# Side-chain substitutions in a minibinder for archaeal SRP19

The target is the archaeal signal recognition particle 19 kDa protein (SRP19).

Target sequence: MARREYNDIILWPEYFDSGISRKKGRRVSKELSVTSPSCEDIFNVCRRLSLNPELEKGRAHPSRWYDPKGRVKVMKKFSKSETIIKVAKALSSRKK

Starting binder sequence: GREEIERLARELHRRGREAFRAEIIRHWRERGASPGEVERQVRENLALFDQHFRDDVYDLADEEDPEVIRERAQVVLESGLEYVRRQ

Here is the predicted structure of the unmutated complex.
Amino acid sequence: MARREYNDIILWPEYFDSGISRKKGRRVSKELSVTSPSCEDIFNVCRRLSLNPELEKGRAHPSRWYDPKGRVKVMKKFSKSETIIKVAKALSSRKK
Amino acid sequence: GREEIERLARELHRRGREAFRAEIIRHWRERGASPGEVERQVRENLALFDQHFRDDVYDLADEEDPEVIRERAQVVLESGLEYVRRQ
């Protein structure tokens, strides 16, 4: 099994979901999280952030094999941690 | 370092895979599955296990802490065991 070095960043909806524990995949504080974000929501935010996103439907987070919610692959423009925070802030922001 | 984390991930992958394989076999034999069906279930579920391990445990971008790697490996295995047991 070979080590993988990603040129792209994978973003799972679980990363941003207020209903998911950190053990099960959330990667932002509950303050920065949102309720049940879709992979389409993440895709749209990533497009607005000029991250060149790709939507990969039908993929399940490794902690939730039976619940495929998709994922978004983005161009690595910032570190993964930094990218996660930028996306979380954009997801939680309001138009109004 | 990185090399030590990669060695840990490979060892956790090997151990988890063996434990998962055993549970797949046990689960389907207890349900009367034919040897061919057991073999198919082993093949398919191990492929999913390897994919999930690659997607979460080998994703080393920001995570070089051995404890995080162990926790992710445990979660992948636990999720896989639950997945099989629900079938």

All structures and binding outcomes described here come from computational prediction, and none has been measured.

1. L81Y replaces a leucine in the binder's third helix that has no persistent contact with the target. Predicted affinity stays about the same. The tyrosine does not engage the target either, which probably explains the indifference, although binder S79 gains contact with target W65. The starting design remains the baseline.

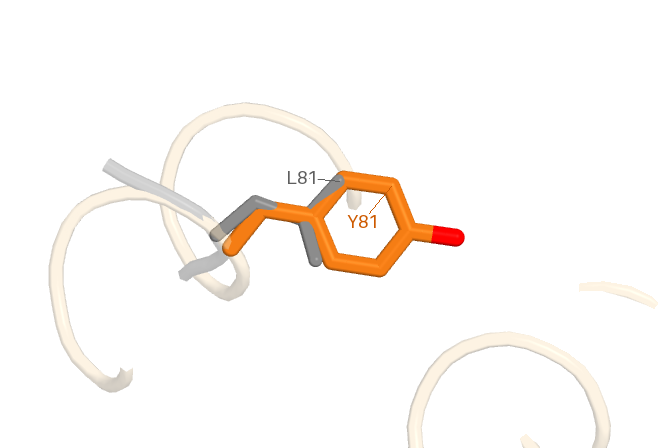
The L81Y site, with no target residue near enough to draw; close-ups show the old side chain in gray, the new one in orange and target residues in blue. These views use one predicted model apiece and draw its polar contacts as dashes; some don't hold up in repeat predictions, and the text doesn't count them.

2. D56F replaces a second-helix aspartate that forms a salt bridge with target R27 and rests against target P62. The binder is now predicted to bind far more readily. F56 keeps the P62 contact, and the pose shifts: binder D55 reaches P62, binder Y58 hydrogen-bonds to the backbone of target D8, and binder D59 to target Y15. The R27 bridge goes, as does one between binder E78 and target K23. An aromatic ring probably suits the nonpolar proline better than a carboxylate does, though the repositioning may also contribute. D56F enters the baseline.

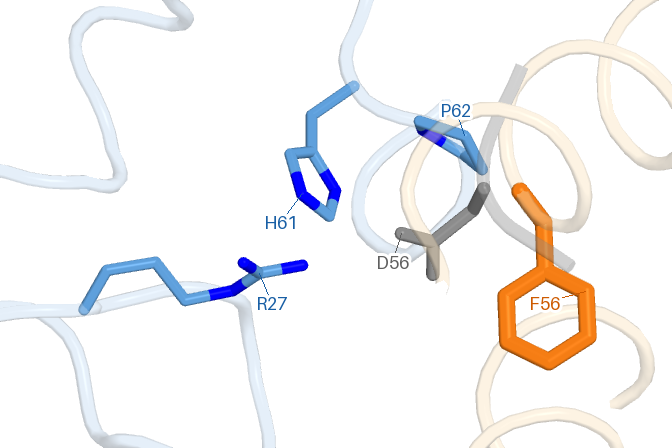
D56F beside target R27, H61 and P62.

3. L48V shortens a second-helix leucine that lies against target W65. The variant behaves as a weaker binder in the prediction. Valine still touches W65, but its shorter reach may cover the indole ring less well, and its branching near the backbone is less suited to a helix. Leucine stays.

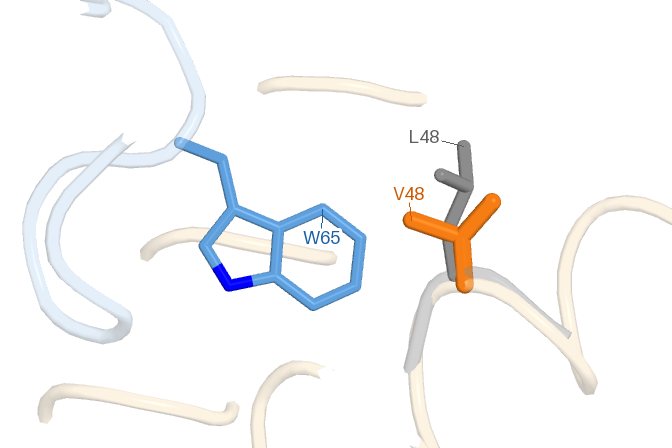
L48V beside target W65.

4. A9F enlarges a first-helix alanine with no lasting target contact. Predicted affinity goes up. The phenylalanine also stays clear of the target, but binder D59 gains a hydrogen bond to target H61 while losing its salt bridge to target K80, and binder R72 settles against target K23. No direct contact explains the gain; the ring may adjust how the binder's helices fit together. A9F joins D56F in the baseline.

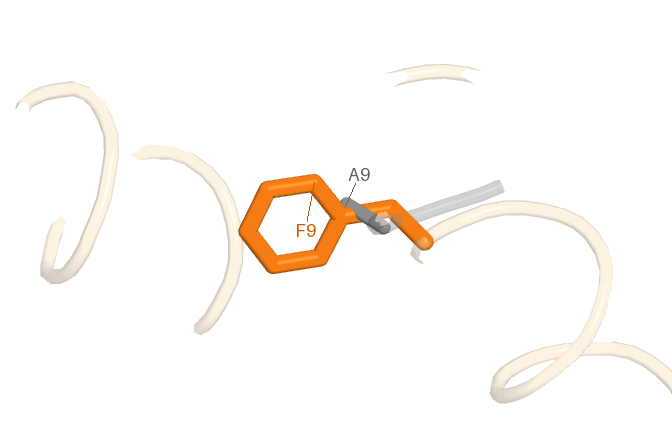
The A9F site, with no target residue close enough to appear.

5. D59E lengthens an aspartate at the end of the second helix. D59 hydrogen-bonds to target Y15 and H61, leans on Y15, and holds target R27 through both a salt bridge and a backbone hydrogen bond. The binder is expected to bind much as before. Glutamate keeps the Y15 interactions and the R27 bridge and adds a bridge to target K80. The H61 and backbone hydrogen bonds disappear, as does the contact of binder D55 with target W12. Gains and losses appear to balance, and aspartate is retained.

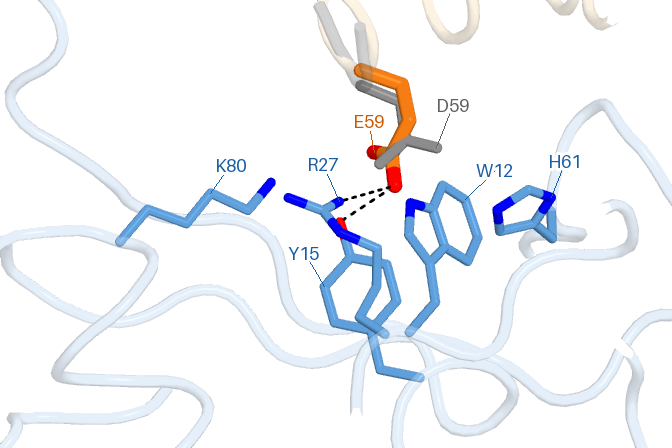
D59E among target W12, Y15, R27, H61 and K80.

6. R72A truncates the third-helix arginine that lies against target K23. The variant is modelled as a poorer binder. Alanine makes no stable target contact. Although arginine and lysine share a positive charge, their long hydrocarbon stems can lie together, and losing this particular fit is the likely cost. Arginine stays.

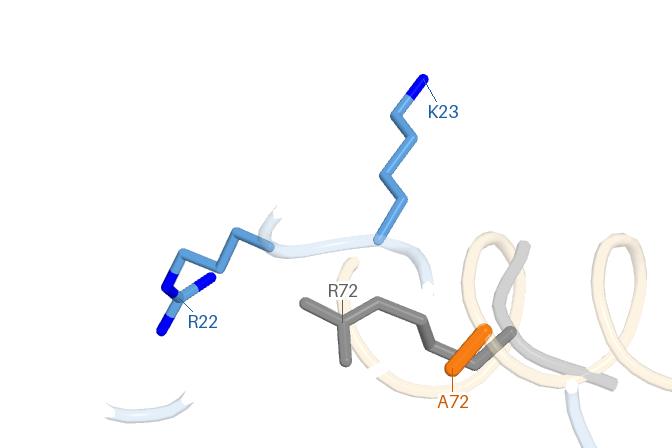
R72A near target R22 and K23.

7. V75E puts a charge in place of a third-helix valine that touches target K24 and S63. Computed affinity is essentially unchanged. Glutamate lies against target K23 and forms a salt bridge with K24, but the S63 contact is lost, along with the hydrogen bond from binder D59 to target H61. The new charge pair seems only to repay these losses, and the baseline keeps valine.

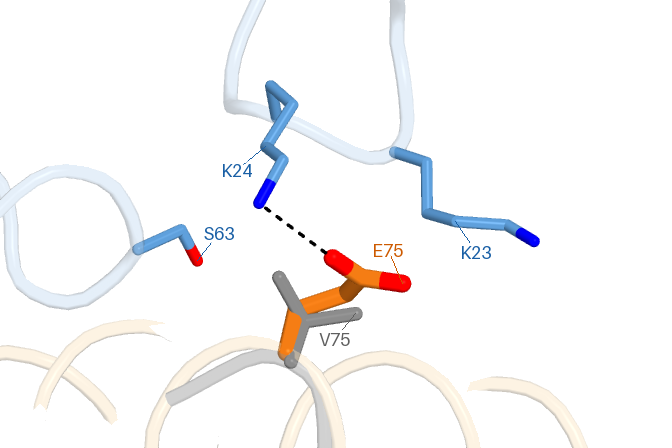
V75E beside target K23, K24 and S63.

8. Y58F removes the hydroxyl from a second-helix tyrosine that has no sustained target contact in the current baseline. The binder is predicted to bind about as readily as before. Phenylalanine meets I10 on a target strand, but this nonpolar contact alone appears to add little. The substitution is not carried forward.

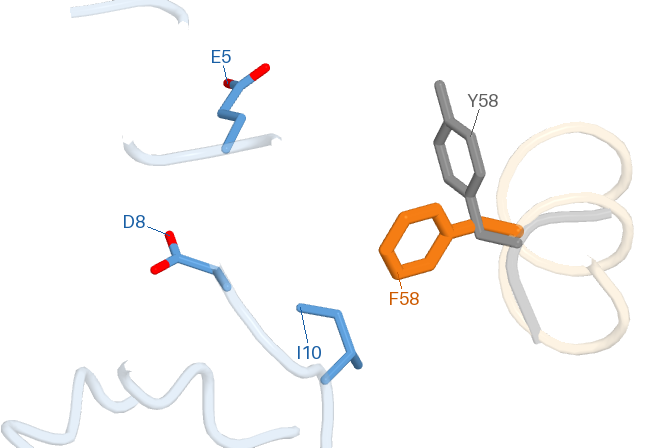
Y58F near target E5, D8 and I10.

9. R72W exchanges the arginine lying against target K23 for a large aromatic residue. The variant behaves as a severely compromised binder in the model. Tryptophan touches both K23 and target R27, so a shortage of contact does not explain the drop. A rigid indole may crowd R27, the partner of binder D59. Together with R72A, this suggests that the site favors a long, flexible side chain, and arginine is kept.

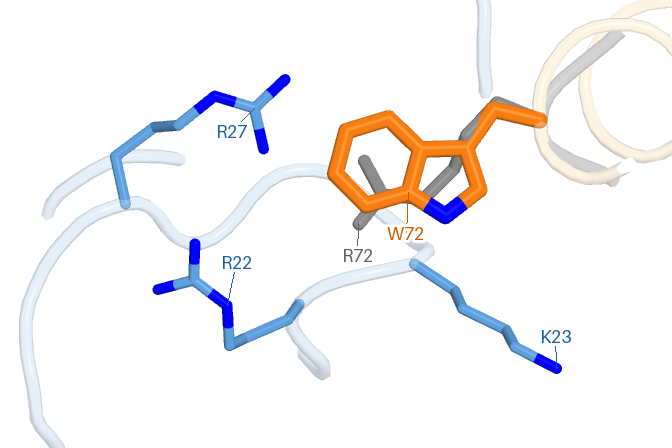
R72W beside target R22, K23 and R27.

10. D59Q neutralizes and lengthens the aspartate that engages target Y15, H61 and R27. Predicted affinity falls sharply. Glutamine preserves the hydrogen bonds, including the backbone bond to R27, but loses the salt bridge and the close packing with Y15. Since the similarly sized glutamate is tolerated, the missing negative charge is the most likely cause. The baseline keeps D59.

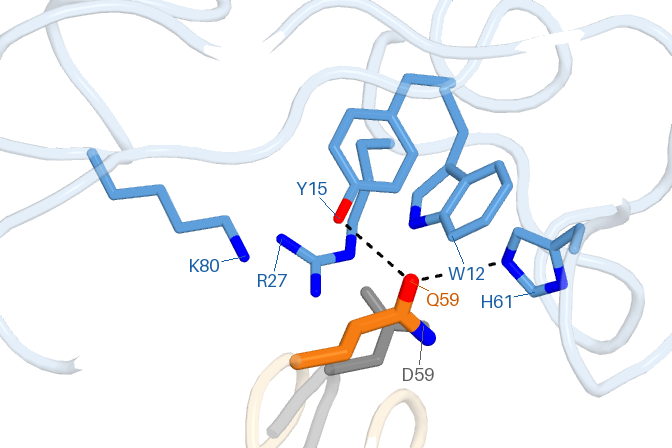
D59Q among target W12, Y15, R27, H61 and K80.

11. Y83V reduces a third-helix tyrosine that rests on target W65. The binder is expected to bind about as well as the baseline. Valine touches both W65 and target Y66, while binder R86 loses its contact with Y66. A small nonpolar group seems sufficient beside these rings, but it brings no advantage and tyrosine stays.

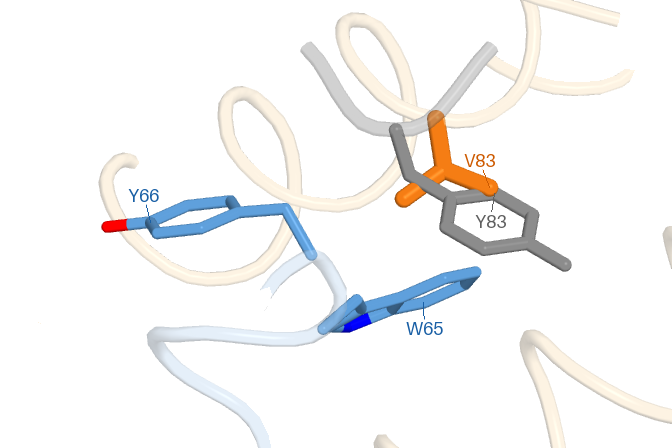
Y83V beside target W65 and Y66.

12. D55W replaces a second-helix aspartate that touches target W12 and P62 and forms salt bridges with target R59 and R71. The variant is modelled as a far weaker binder. Tryptophan lies against target I10, P62 and R71, and binder S79 gains a hydrogen bond to the P62 backbone, but the bridges and the W12 contact vanish. The arginines probably need a compact counter-charge, although the added bulk could also be at fault. Aspartate is retained.

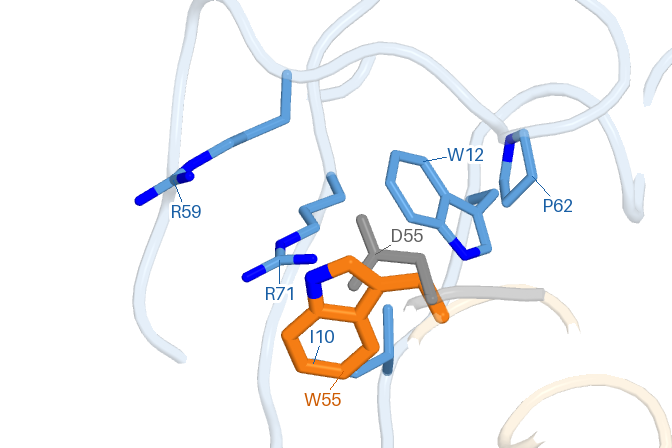
D55W among target I10, W12, R59, P62 and R71.

13. H52W enlarges a second-helix histidine that fits against target A60, P62 and W65. Computed affinity drops steeply. Tryptophan keeps only the W65 contact, and new contacts of binder Y58 with target Y6 and binder V76 with W65 do not make up the difference. The indole is probably too large to sit where the imidazole meets this loop. Histidine stays.

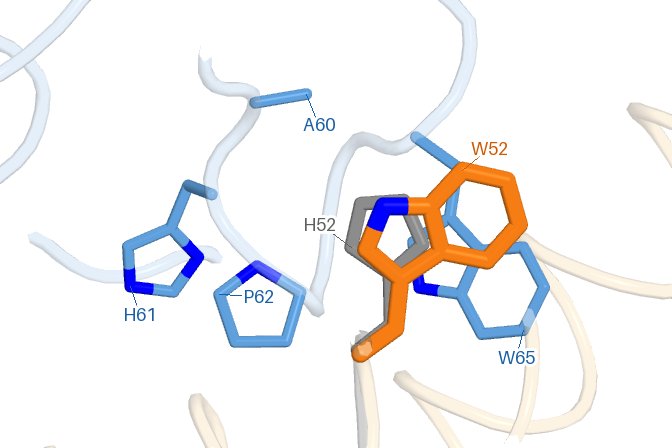
H52W beside target A60, H61, P62 and W65.

14. F49I exchanges a second-helix phenylalanine touching target W65 for a branched aliphatic residue. The binder is predicted to bind much as it did. Isoleucine maintains the contact, which suggests that nonpolar surface matters more here than aromatic character. The baseline is unchanged.

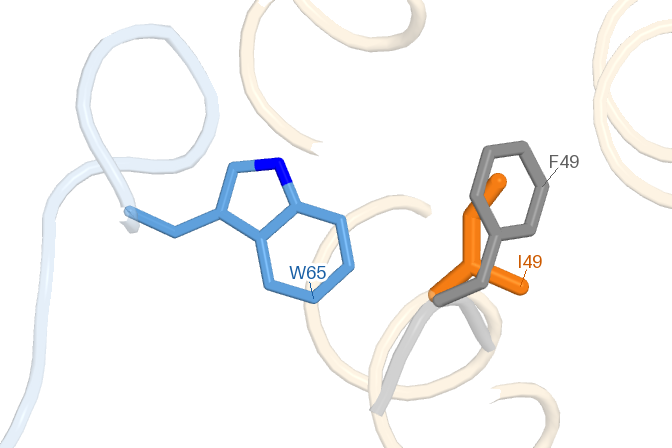
F49I beside target W65.

15. Y83K puts a positive charge in place of the tyrosine resting on target W65. The variant behaves as a poorer binder in the prediction. Lysine still touches W65, so the contacts alone do not account for the decline. Because valine is tolerated, the likely liability is the charge, which is costly to shield from water and may be repelled by this basic target. Tyrosine is kept.

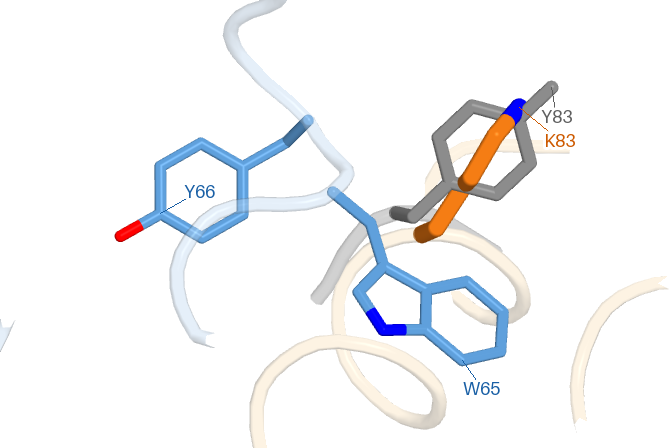
Y83K beside target W65 and Y66.

16. Y58R puts a long basic side chain in place of the second-helix tyrosine that lacks a stable target contact. Predicted affinity rises. Arginine lies along target Y6 and I10, forms a salt bridge with target D8 and hydrogen-bonds to the D8 backbone. Binder E6 also gains contact with target M1. Since phenylalanine reaches I10 without benefit, the polar interactions with D8 probably supply much of the gain. Y58R enters the baseline.

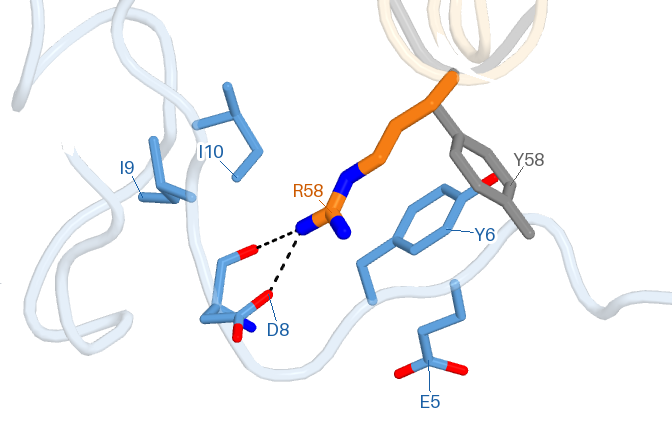
Y58R beside target E5, Y6, D8, I9 and I10.

The best design overall carries A9F+D56F+Y58R. It is predicted to bind far better than the starting design, and its interface is modelled with confidence.

Final binder sequence: GREEIERLFRELHRRGREAFRAEIIRHWRERGASPGEVERQVRENLALFDQHFRDFVRDLADEEDPEVIRERAQVVLESGLEYVRRQ

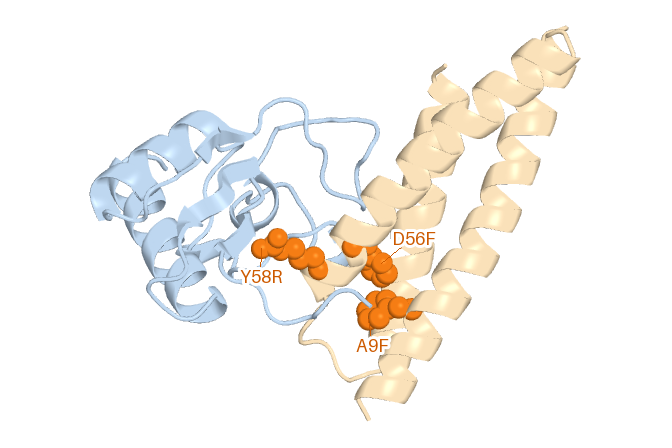
The final complex, with the target in pale blue, the binder in pale orange and the side chains changed by A9F+D56F+Y58R as orange spheres.

The predictions favor a binder that covers the target loop from A60 to Y66 with well-fitted, largely nonpolar side chains. Target W65 is surrounded by binder F20, L48, F49, H52, S79 and Y83, with S79 also hydrogen-bonding to the loop's backbone. Positions 49 and 83 accept aliphatic replacements, whereas 48 prefers leucine to valine and 52 prefers histidine to tryptophan. Against target P62, phenylalanine at binder position 56 is strongly favored over aspartate, even at the price of a salt bridge.

Around this loop, the predictions favor charges matched to their local partners: aspartate at binder position 55 for target R59 and R71, either acidic residue at 59 for target R27, and arginine at 58 for target D8. Binder position 72 does best with arginine alongside target K23, and phenylalanine at 9 appears to help indirectly. The changes to avoid are removing the charge at 59, shortening 48 or 72, placing lysine at 83, and introducing tryptophan at 52, 55 or 72.